Scientist: What is the target, and where does the binder sit? Here are the two starting sequences.
Target: MKFEHLVAINDLSNPAIPVISRAELWRGLVLRAEMPKLFIPYLDDALIEDRTEVSMQRRLRYGELVVTDTVTLTHQQHVHYDVPAQGEIPPSTMRMTIEEPQPLALFVRFVYDDHLPDSDDAEQKMMNDYRRSAYQAADVDTVSQIRQLAESGQLDGHFNG
Starting binder, 70 residues: GRVSKLEVLERAFDAVERVMRRHGVDSPRLKAHYFLLVFPLLEATPGFESEAEAQAFLDYVEAEVDRKLA

In silico complex, binder last:
């Protein structure tokens, strides 16, 4: 199953809502990769290995389950998460892409791919629907958390003067 | 007998909701995250050949959510 979900960051029609810059949004998406426990409440541990300017390998622990992934960063464009096949865990990817069709009209497109063909099986369709619904709610939460961090000054690239 | 992964998934979602209710937590966004936890655990399990195996999985999910909310 492959699916996508587009989430708006700014509401330019509502002046009461502070505008988040592309740079702030980018720092939030990078922070999600670097400090995933800020975004994923059930995550127990995260260890970042082999970090470069454009990539990192991560070891994530969920109770007894340990999952490794590779994250690649394309500056102010997207963050790509790649979970390789490992033990009983099947391969999958997720990409978060910044879209800006007009200045400050910022969106994140979340794309999930488990590399499996679409299924005609009724049970598998229901399981996929449950997964899609849960990811969509989590995507909205990701954006909400980025906004909260930006508004509290935690995504400012400048030292507090 | 065997228990399907769909049945276990739905029972696990019920368990997540039950634990969250016990802790007085009513957050659709937090619920979504705990629902997401179920999928990798389920995928790491080849199958459920008995009710006992299914219940053991559900007990594990419940304990993990309970621990995180404690």
């Amino acid at each position: 199953m492959k699916f996508e979900h587009l989430v708006a960051i700014n509401d330019l029609s509502n002046p009461a809502i502070p505008v988040i810059s592309r740079a702030e949004l980018w720092r939030g998406l990078v922070l999600r990769a670097e400090m995933p426990k800020l975004f994923i409440p059930y995550l127990d541990d995260a260890l970042i290995e082999d970090r470069t300017e454009v990539s990192m390998q991560r070891r994530l622990r969920y109770g007894e389950l340990v999952v490794t992934d590779t994250v690649t960063l394309t500056h102010q464009q997207h963050v790509h998460y790649d979970v390789p096949a490992q033990g009983e865990i099947p391969p999958s990817t997720m990409r978060m892409t910044i879209e800006e069709p007009q200045p400050l009209a910022l969106f994140v497109r979340f794309v999930y791919d488990d590399h499996l063909p679409d299924s005609d099986d009724a049970e598998q369709k229901m399981m996929n629907d449950y997964r899609r619904s849960a990811y969509q709610a989590a995507d909205v939460d990701t954006v909400s958390q980025i906004r909260q961090l930006a508004e509290s000054g935690q995504l400012d690239g400048h030292f507090n003067g | 007998g065997r228990v399907s992964k769909l049945e276990v998934l739905e029972r696990a979602f019920d368990a997540v909701e039950r634990v969250m209710r016990r802790h007085g937590v009513d957050s659709p966004r937090l619920k979504a995250h705990y629902f997401l936890l179920v999928f990798p655990l389920l995928e790491a399990t080849p199958g459920f050949e008995s009710e006992a195996e299914a219940q053991a999985f559900l007990d594990y999910v419940e304990a993990e959510v309970d621990r995180k909310l404690a």

Colleague: The target is a DUF1857 family protein from Undibacterium, and the sequence may be only one domain of it. The site combines a helical face (Glu123, Met126, Met127, Tyr130, Arg131, Ala134, Tyr135, Ala137, Ala138, Asp141), a loop at Pro41 and Tyr42, and strand residues Asp44, Tyr62 and Leu65. It is greasy and aromatic, with charges around it. The binder has three helices. Helix 1 lays Leu6, Leu9 and Phe13 near the target's Met127 and Tyr130, helix 2 runs across the middle, and helix 3 brings Arg67 and Lys68 to the target's Asp44. Structures and outcomes here are all computed by a prediction model; no experiment has tested them.

Scientist: First step, Lys68Ser. On helix 3, Lys68 packs on the target's Tyr42 and forms a salt bridge with Asp44. How does the edit affect the bound state?

Colleague: It is predicted to be destabilised, so the starting design stays. Ser68 hydrogen-bonds to the backbone of the target's Pro41, and binder His33 now packs on Asp141. Serine is probably too short and uncharged to replace what lysine did.

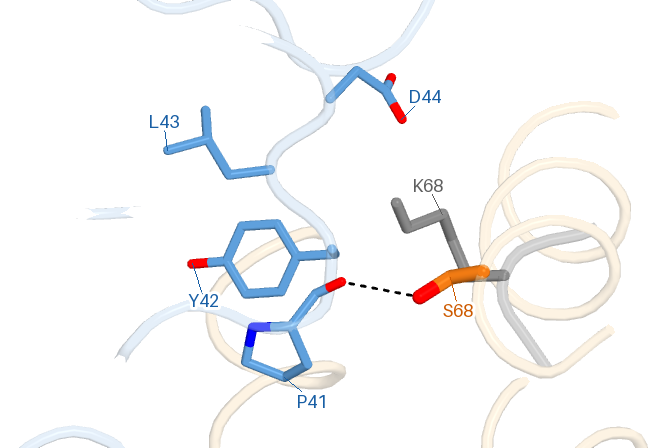
Close-up of Lys68Ser with target residues Pro41, Tyr42, Leu43 and Asp44; old side chain gray, new one orange, target blue. The close-ups each come from a single predicted structure, whose polar contacts are dashed; the text goes by what most predictions agree on, which may be fewer bonds.

Scientist: Next is Arg67Ile, also on helix 3. Arg67 has a salt bridge with the target's Asp44. Does losing it make this a better binder?

Colleague: Yes, by prediction, and the edit is carried forward. Ile67 has no steady contact with the target, so the contacts don't explain the gain. Perhaps one positive charge, from Lys68, is enough for Asp44.

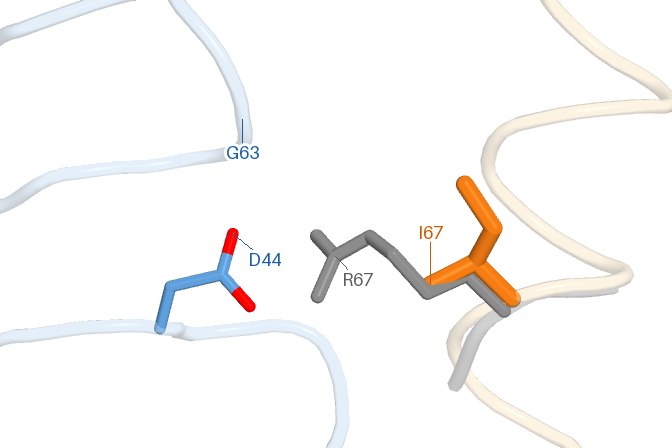
Close-up of Arg67Ile with target residues Asp44 and Gly63.

Scientist: Evaluate Lys68Arg: better, worse or equivalent? Lys68 still packs on Tyr42 and pairs with Asp44.

Colleague: Better binder, as modelled, and it becomes the best design so far. Arg68 keeps both contacts and adds a side-chain hydrogen bond to the backbone of Tyr42. That extra polar contact is a likely reason.

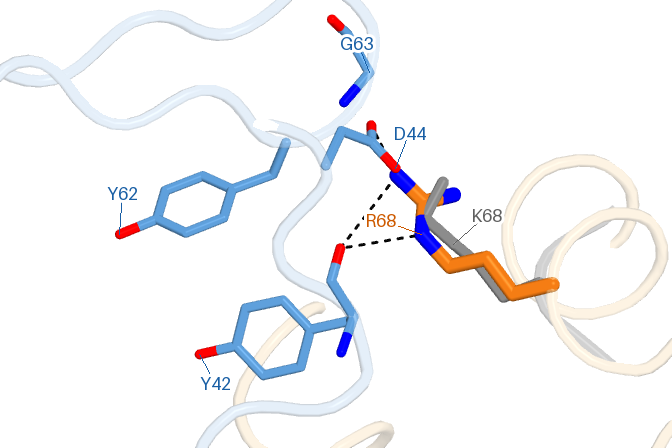
Close-up of Lys68Arg with target residues Tyr42, Asp44, Tyr62 and Gly63.

Scientist: Imagine the best design so far with only Tyr34Gly changed. On helix 2, Tyr34 packs on the target's Tyr42. How would affinity compare?

Colleague: Roughly unchanged, by prediction, so the edit is not kept. Gly34 hardly meets Tyr42, Ala32 leaves Ala137, and Arg68 loses its hydrogen bond. In return, Arg29 packs on and hydrogen-bonds to the target's Gln145, and Leu30's backbone hydrogen-bonds to Tyr42. Gains and losses may cancel.

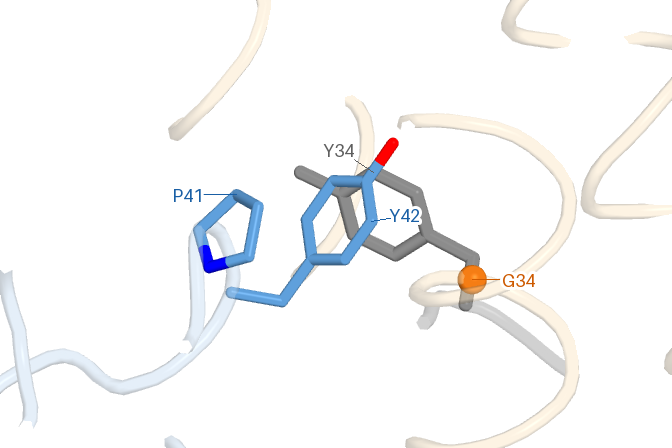
Close-up of Tyr34Gly with target residues Pro41 and Tyr42.

Scientist: Now Ala32Lys + Leu37Phe + Glu64Ile. Ala32 packs on the target's Ala137, Leu37 on Tyr42 and Tyr62, and Glu64 on helix 3 sits near Asp44, a like charge. What happens to the bound state?

Colleague: It is predicted to be strongly destabilised, and the best design so far stands. Yet Lys32 and Phe37 keep their predecessors' contacts, Ile64 only grazes Gly63, and His33 gains packing on Asp141. The contacts don't explain so large a loss, nor show which edit causes it.

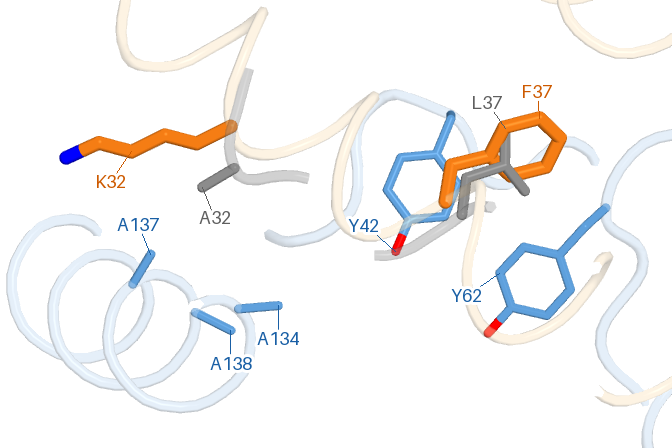
Close-up of Leu37Phe and Ala32Lys with target residues Tyr42, Tyr62, Ala134, Ala137 and Ala138.

Scientist: Does Pro40Lys + Thr45Ser + Arg68Ile make a better binder? Pro40 packs on the target's Leu65, Thr45 touches nothing steadily, and Arg68 has the Tyr42 and Asp44 contacts.

Colleague: Yes, by prediction, and all three edits are carried forward. Lys40 reaches Tyr62 as well as Leu65, Ser45 still touches nothing, and Ile68 keeps only the packing on Tyr42. Nearby, His33 gains Ala138 and Ala44 gains Leu65, while Ala32 loses Ala137. Lys40's longer side chain may help, but the edits aren't separated.

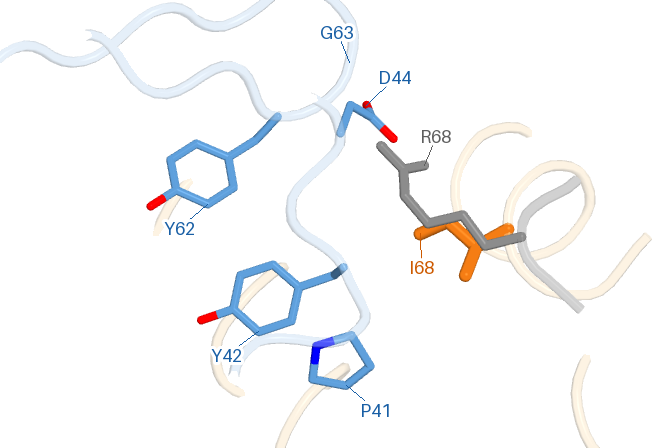
Close-up of Arg68Ile with target residues Pro41, Tyr42, Asp44, Tyr62 and Gly63.

Scientist: Evaluate Leu30Phe. Leu30, on helix 2, packs on the target's Pro41.

Colleague: Worse binder, as predicted, so Leu30 stays. Phe30 still packs on Pro41, so the contact list shows no loss. The bulkier ring may simply fit less well.

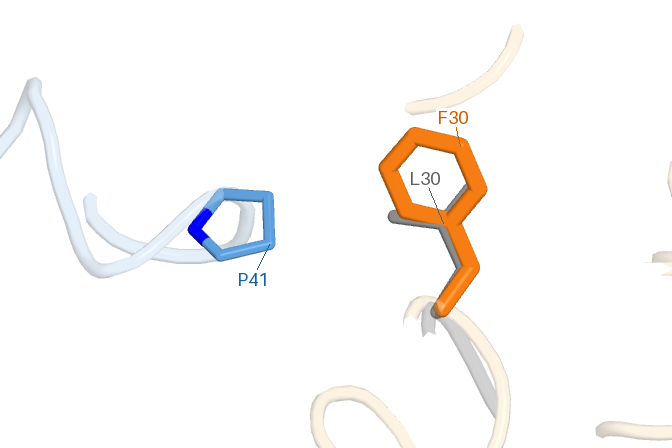
Close-up of Leu30Phe with target residue Pro41.

Scientist: Take the best design so far and change only Leu36Ala + Phe39Met + Ala44Leu. Leu36 packs on the target's Tyr42, Ala134 and Tyr135, Phe39 on Tyr130 and Arg131, and Ala44 on Leu65. How does affinity compare?

Colleague: Much lower, by prediction; none of it is kept. Ala36 has only faint contact with Tyr42 and Ala134. Met39 adds Ala134 and Leu44 adds Val67, while Glu43 hydrogen-bonds to Tyr135 and Tyr60 gains contacts with Gly63. Lys5, Glu10 and Leu30 lose packing. The small Ala36 filling less of the greasy centre is a plausible cause, though not an isolated one.

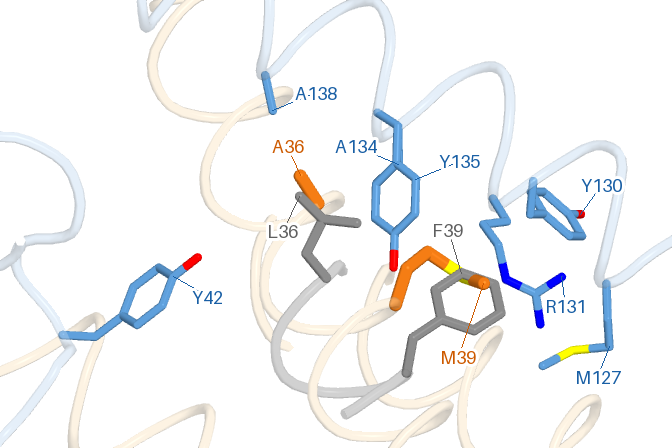
Close-up of Phe39Met and Leu36Ala with target residues Tyr42, Met127, Tyr130, Arg131, Ala134, Tyr135 and Ala138.

Scientist: Phe13Met, on helix 1: Phe13 packs on the target's Tyr130. What is the impact on the bound state?

Colleague: It is unaltered, by prediction, and Phe13 stays. Met13 packs on Tyr130 too, probably because both side chains are large and nonpolar.

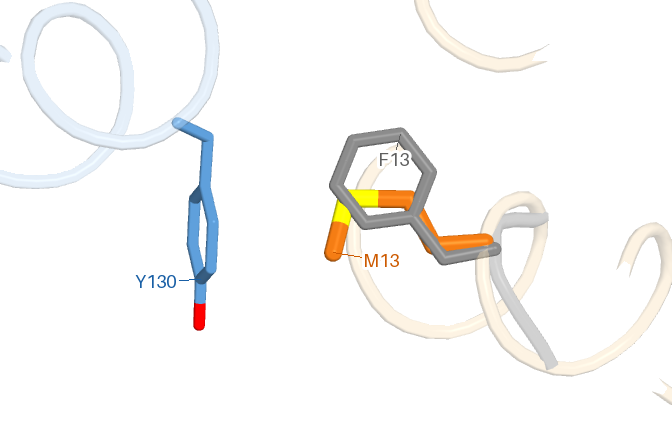
Close-up of Phe13Met with target residue Tyr130.

Scientist: Does Glu10Ala + Phe39Leu + Lys40Arg improve the binder? Glu10 packs on and hydrogen-bonds to the target's Tyr130, Phe39 packs on Tyr130 and Arg131, and Lys40 on Tyr62 and Leu65.

Colleague: No, a worse one is predicted, and the best design so far remains. Ala10 touches nothing steadily, Leu39 keeps only Arg131, and Arg40 matches Lys40's contacts. Lys5 also leaves Met127. The contacts don't settle which edit matters.

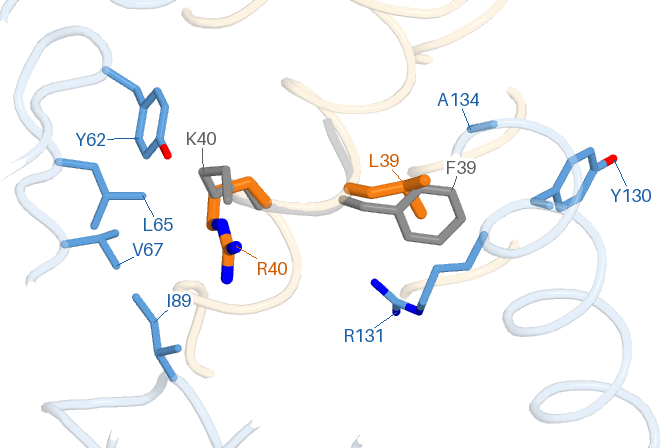
Close-up of Lys40Arg and Phe39Leu with target residues Tyr62, Leu65, Val67, Ile89, Tyr130, Arg131 and Ala134.

Scientist: Better, worse or equivalent: Leu36Met + Leu37Phe + Ala44Pro? Leu36 touches the target's Tyr42, Ala134 and Tyr135, Leu37 touches Tyr42, and Ala44 touches Leu65.

Colleague: Worse binder, according to the model, so these edits are dropped. Met36 keeps all three contacts and Phe37 adds Tyr62, but Pro44 swaps Leu65 for Glu88 and Ile89. Glu43 also loses its salt bridge with Arg131, which may be part of the cost.

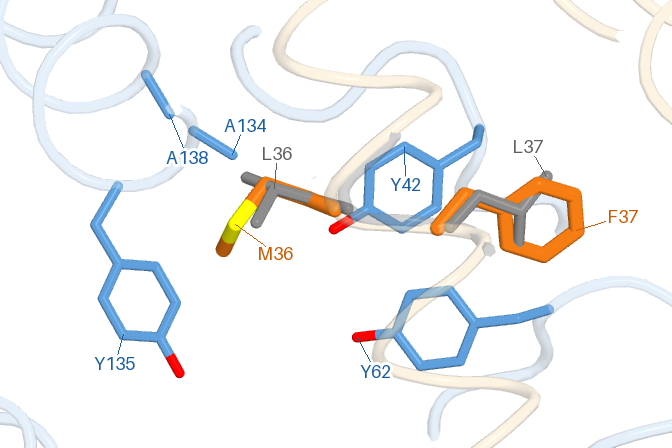
Close-up of Leu36Met and Leu37Phe with target residues Tyr42, Tyr62, Ala134, Tyr135 and Ala138.

Scientist: Suppose only Leu9Arg + Arg29Leu + Glu43Ile changes. Leu9 packs on the target's Met127 and Tyr130, Arg29 packs on and pairs with Asp141, and Glu43 pairs with Arg131. How does affinity compare?

Colleague: Far lower, by prediction, and the edits are rejected. The model can't place the new side chains with confidence, so there are no new contacts to read. Arg9 brings charge to a greasy patch and Ile43 can't pair with Arg131; either might contribute.

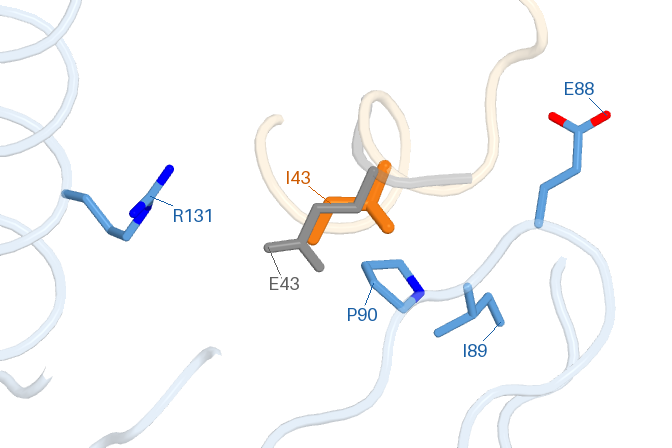
Close-up of Glu43Ile with target residues Glu88, Ile89, Pro90 and Arg131.

Scientist: Next, Arg29Ala + Glu43Asp + Ile68Arg. Arg29 packs on and pairs with the target's Asp141, Glu43 pairs with Arg131, and Ile68 packs on Tyr42. What does this do to the bound state?

Colleague: It is stabilised, by prediction, and this becomes the best design so far. Ala29 still packs on Asp141 and Asp43 keeps the salt bridge. Arg68 packs on Tyr42, hydrogen-bonds to its backbone and pairs with Asp44. Ala32 regains Ala137 and Lys40 gains Tyr42, while Lys5 loses Met127. The restored charge pairing at Asp44 may help, but no edit is isolated.

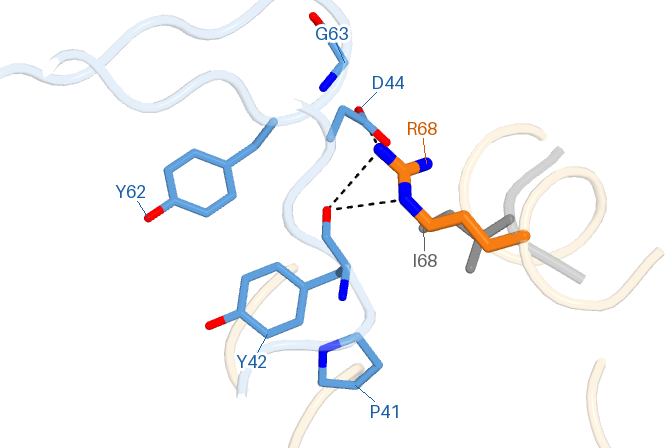
Close-up of Ile68Arg with target residues Pro41, Tyr42, Asp44, Tyr62 and Gly63.

Scientist: Does Glu10Ala + Phe13Gln + Ala44Ile give a better binder? Glu10 and Phe13 both contact the target's Tyr130, and Ala44 packs on Leu65.

Colleague: It's no different, by prediction, so the edits are not adopted. Ala10 has no steady contact and Gln13 only brushes Tyr130, but Ile44 packs on Leu65, Glu88 and Ile89. Leu41 loses Leu65, and Tyr60 loses its hydrogen bond to the backbone of Glu64. The larger greasy side chain at 44 may offset the losses.

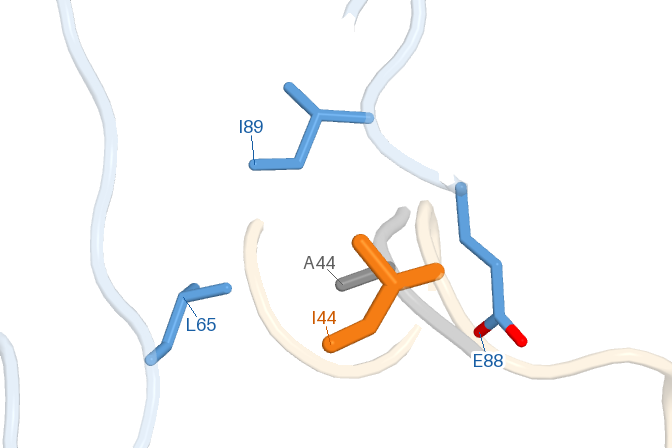
Close-up of Ala44Ile with target residues Leu65, Glu88 and Ile89.

Scientist: Evaluate Ser4Lys + Leu30Val + His33Lys. Ser4 lightly touches the target's Glu123, Leu30 packs on Pro41, and His33 packs on Pro41, Tyr42 and Ala138 and hydrogen-bonds to Asp141.

Colleague: Worse binder, by prediction; the best design so far holds. Lys4 packs on Glu123. Lys33 pairs with Asp141, hydrogen-bonds to the backbone of the target's Phe39, and still packs on Pro41 and Tyr42. Val30, however, has no steady contact, so its shorter side chain is one possible reason.

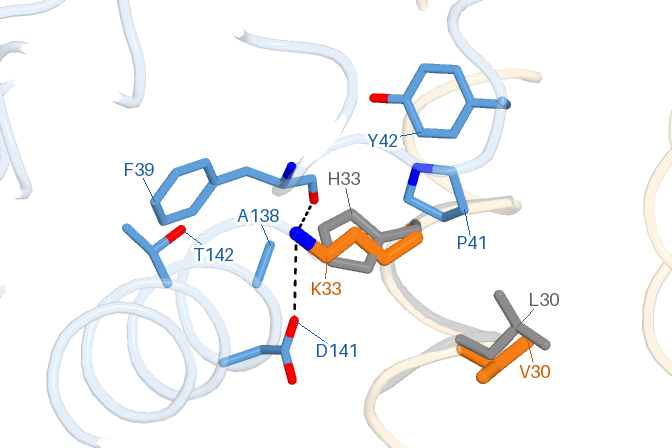
Close-up of His33Lys and Leu30Val with target residues Phe39, Pro41, Tyr42, Ala138, Asp141 and Thr142.

Scientist: And a version differing only by Leu37Phe + Phe39Asn + Leu41Phe? Leu37 packs on the target's Tyr42, Phe39 on Tyr130 and Arg131, and Leu41 on Leu65.

Colleague: Comparable affinity is predicted, so nothing changes. Phe37 adds Tyr62, Phe41 keeps Leu65, and Asn39 barely meets Arg131. Lys5 gains Met127, Ala32 gains Ala134 and Asp43 gains Pro90, while Leu36 loses Tyr42 and Ala44 loses Leu65. The added aromatic contact may balance what is lost.

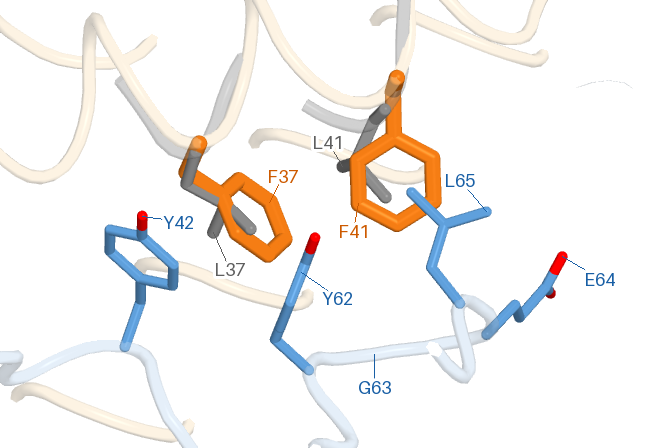
Close-up of Leu37Phe and Leu41Phe with target residues Tyr42, Tyr62, Gly63, Glu64 and Leu65.

Scientist: Which design is the overall best?

Colleague: The one from the step with Arg29Ala + Glu43Asp + Ile68Arg. Relative to the start it carries Arg29Ala, Pro40Lys, Glu43Asp, Thr45Ser, Arg67Ile and Lys68Arg, and it is predicted to be far better.
Final binder: GRVSKLEVLERAFDAVERVMRRHGVDSPALKAHYFLLVFKLLDASPGFESEAEAQAFLDYVEAEVDIRLA

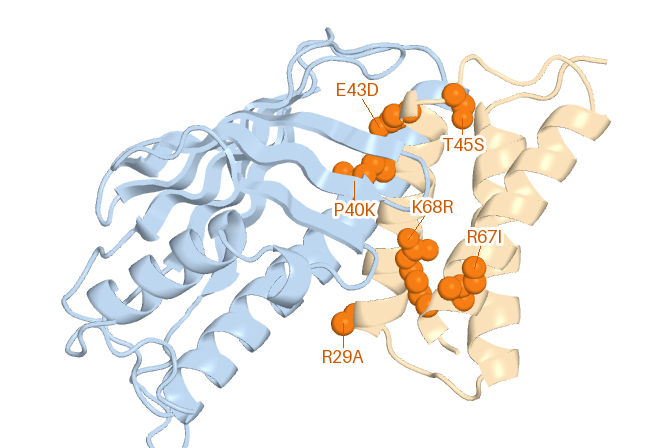
The whole final complex, target pale blue and binder pale orange, with the side chains that differ from the start as orange spheres.

Scientist: So what does this target want from a binder?

Colleague: The predictions favor a greasy helix 2 across the middle. Leucine suits position 30, against Pro41: phenylalanine alone is worse, and valine appears in a worse trio. Position 36 seems to want a large nonpolar side chain for Tyr42, Ala134 and Tyr135, though alanine was tried only alongside other edits. On helix 1, Leu6 and Leu9 cover Met127 and Tyr130; Leu6 is untested, and arginine at 9 belongs to a much worse trio.

Around that core, charge should match. Arginine at 68 suits Tyr42 and Asp44 better than lysine, and serine is worse than lysine. Isoleucine there came in with a gain, so the charge may not be essential. An acid at 43 faces Arg131, and the one greasy replacement sits in a much worse trio. Lysine at 40 looks useful beside Tyr62, though it was never isolated.

Some positions are forgiving: 34 accepts glycine, 13 accepts methionine, and 67 does better without its arginine. What to avoid is a short polar residue at 68, a bulky ring at 30 and, more tentatively, a small residue at 36, a charge at 9 or a greasy one at 43.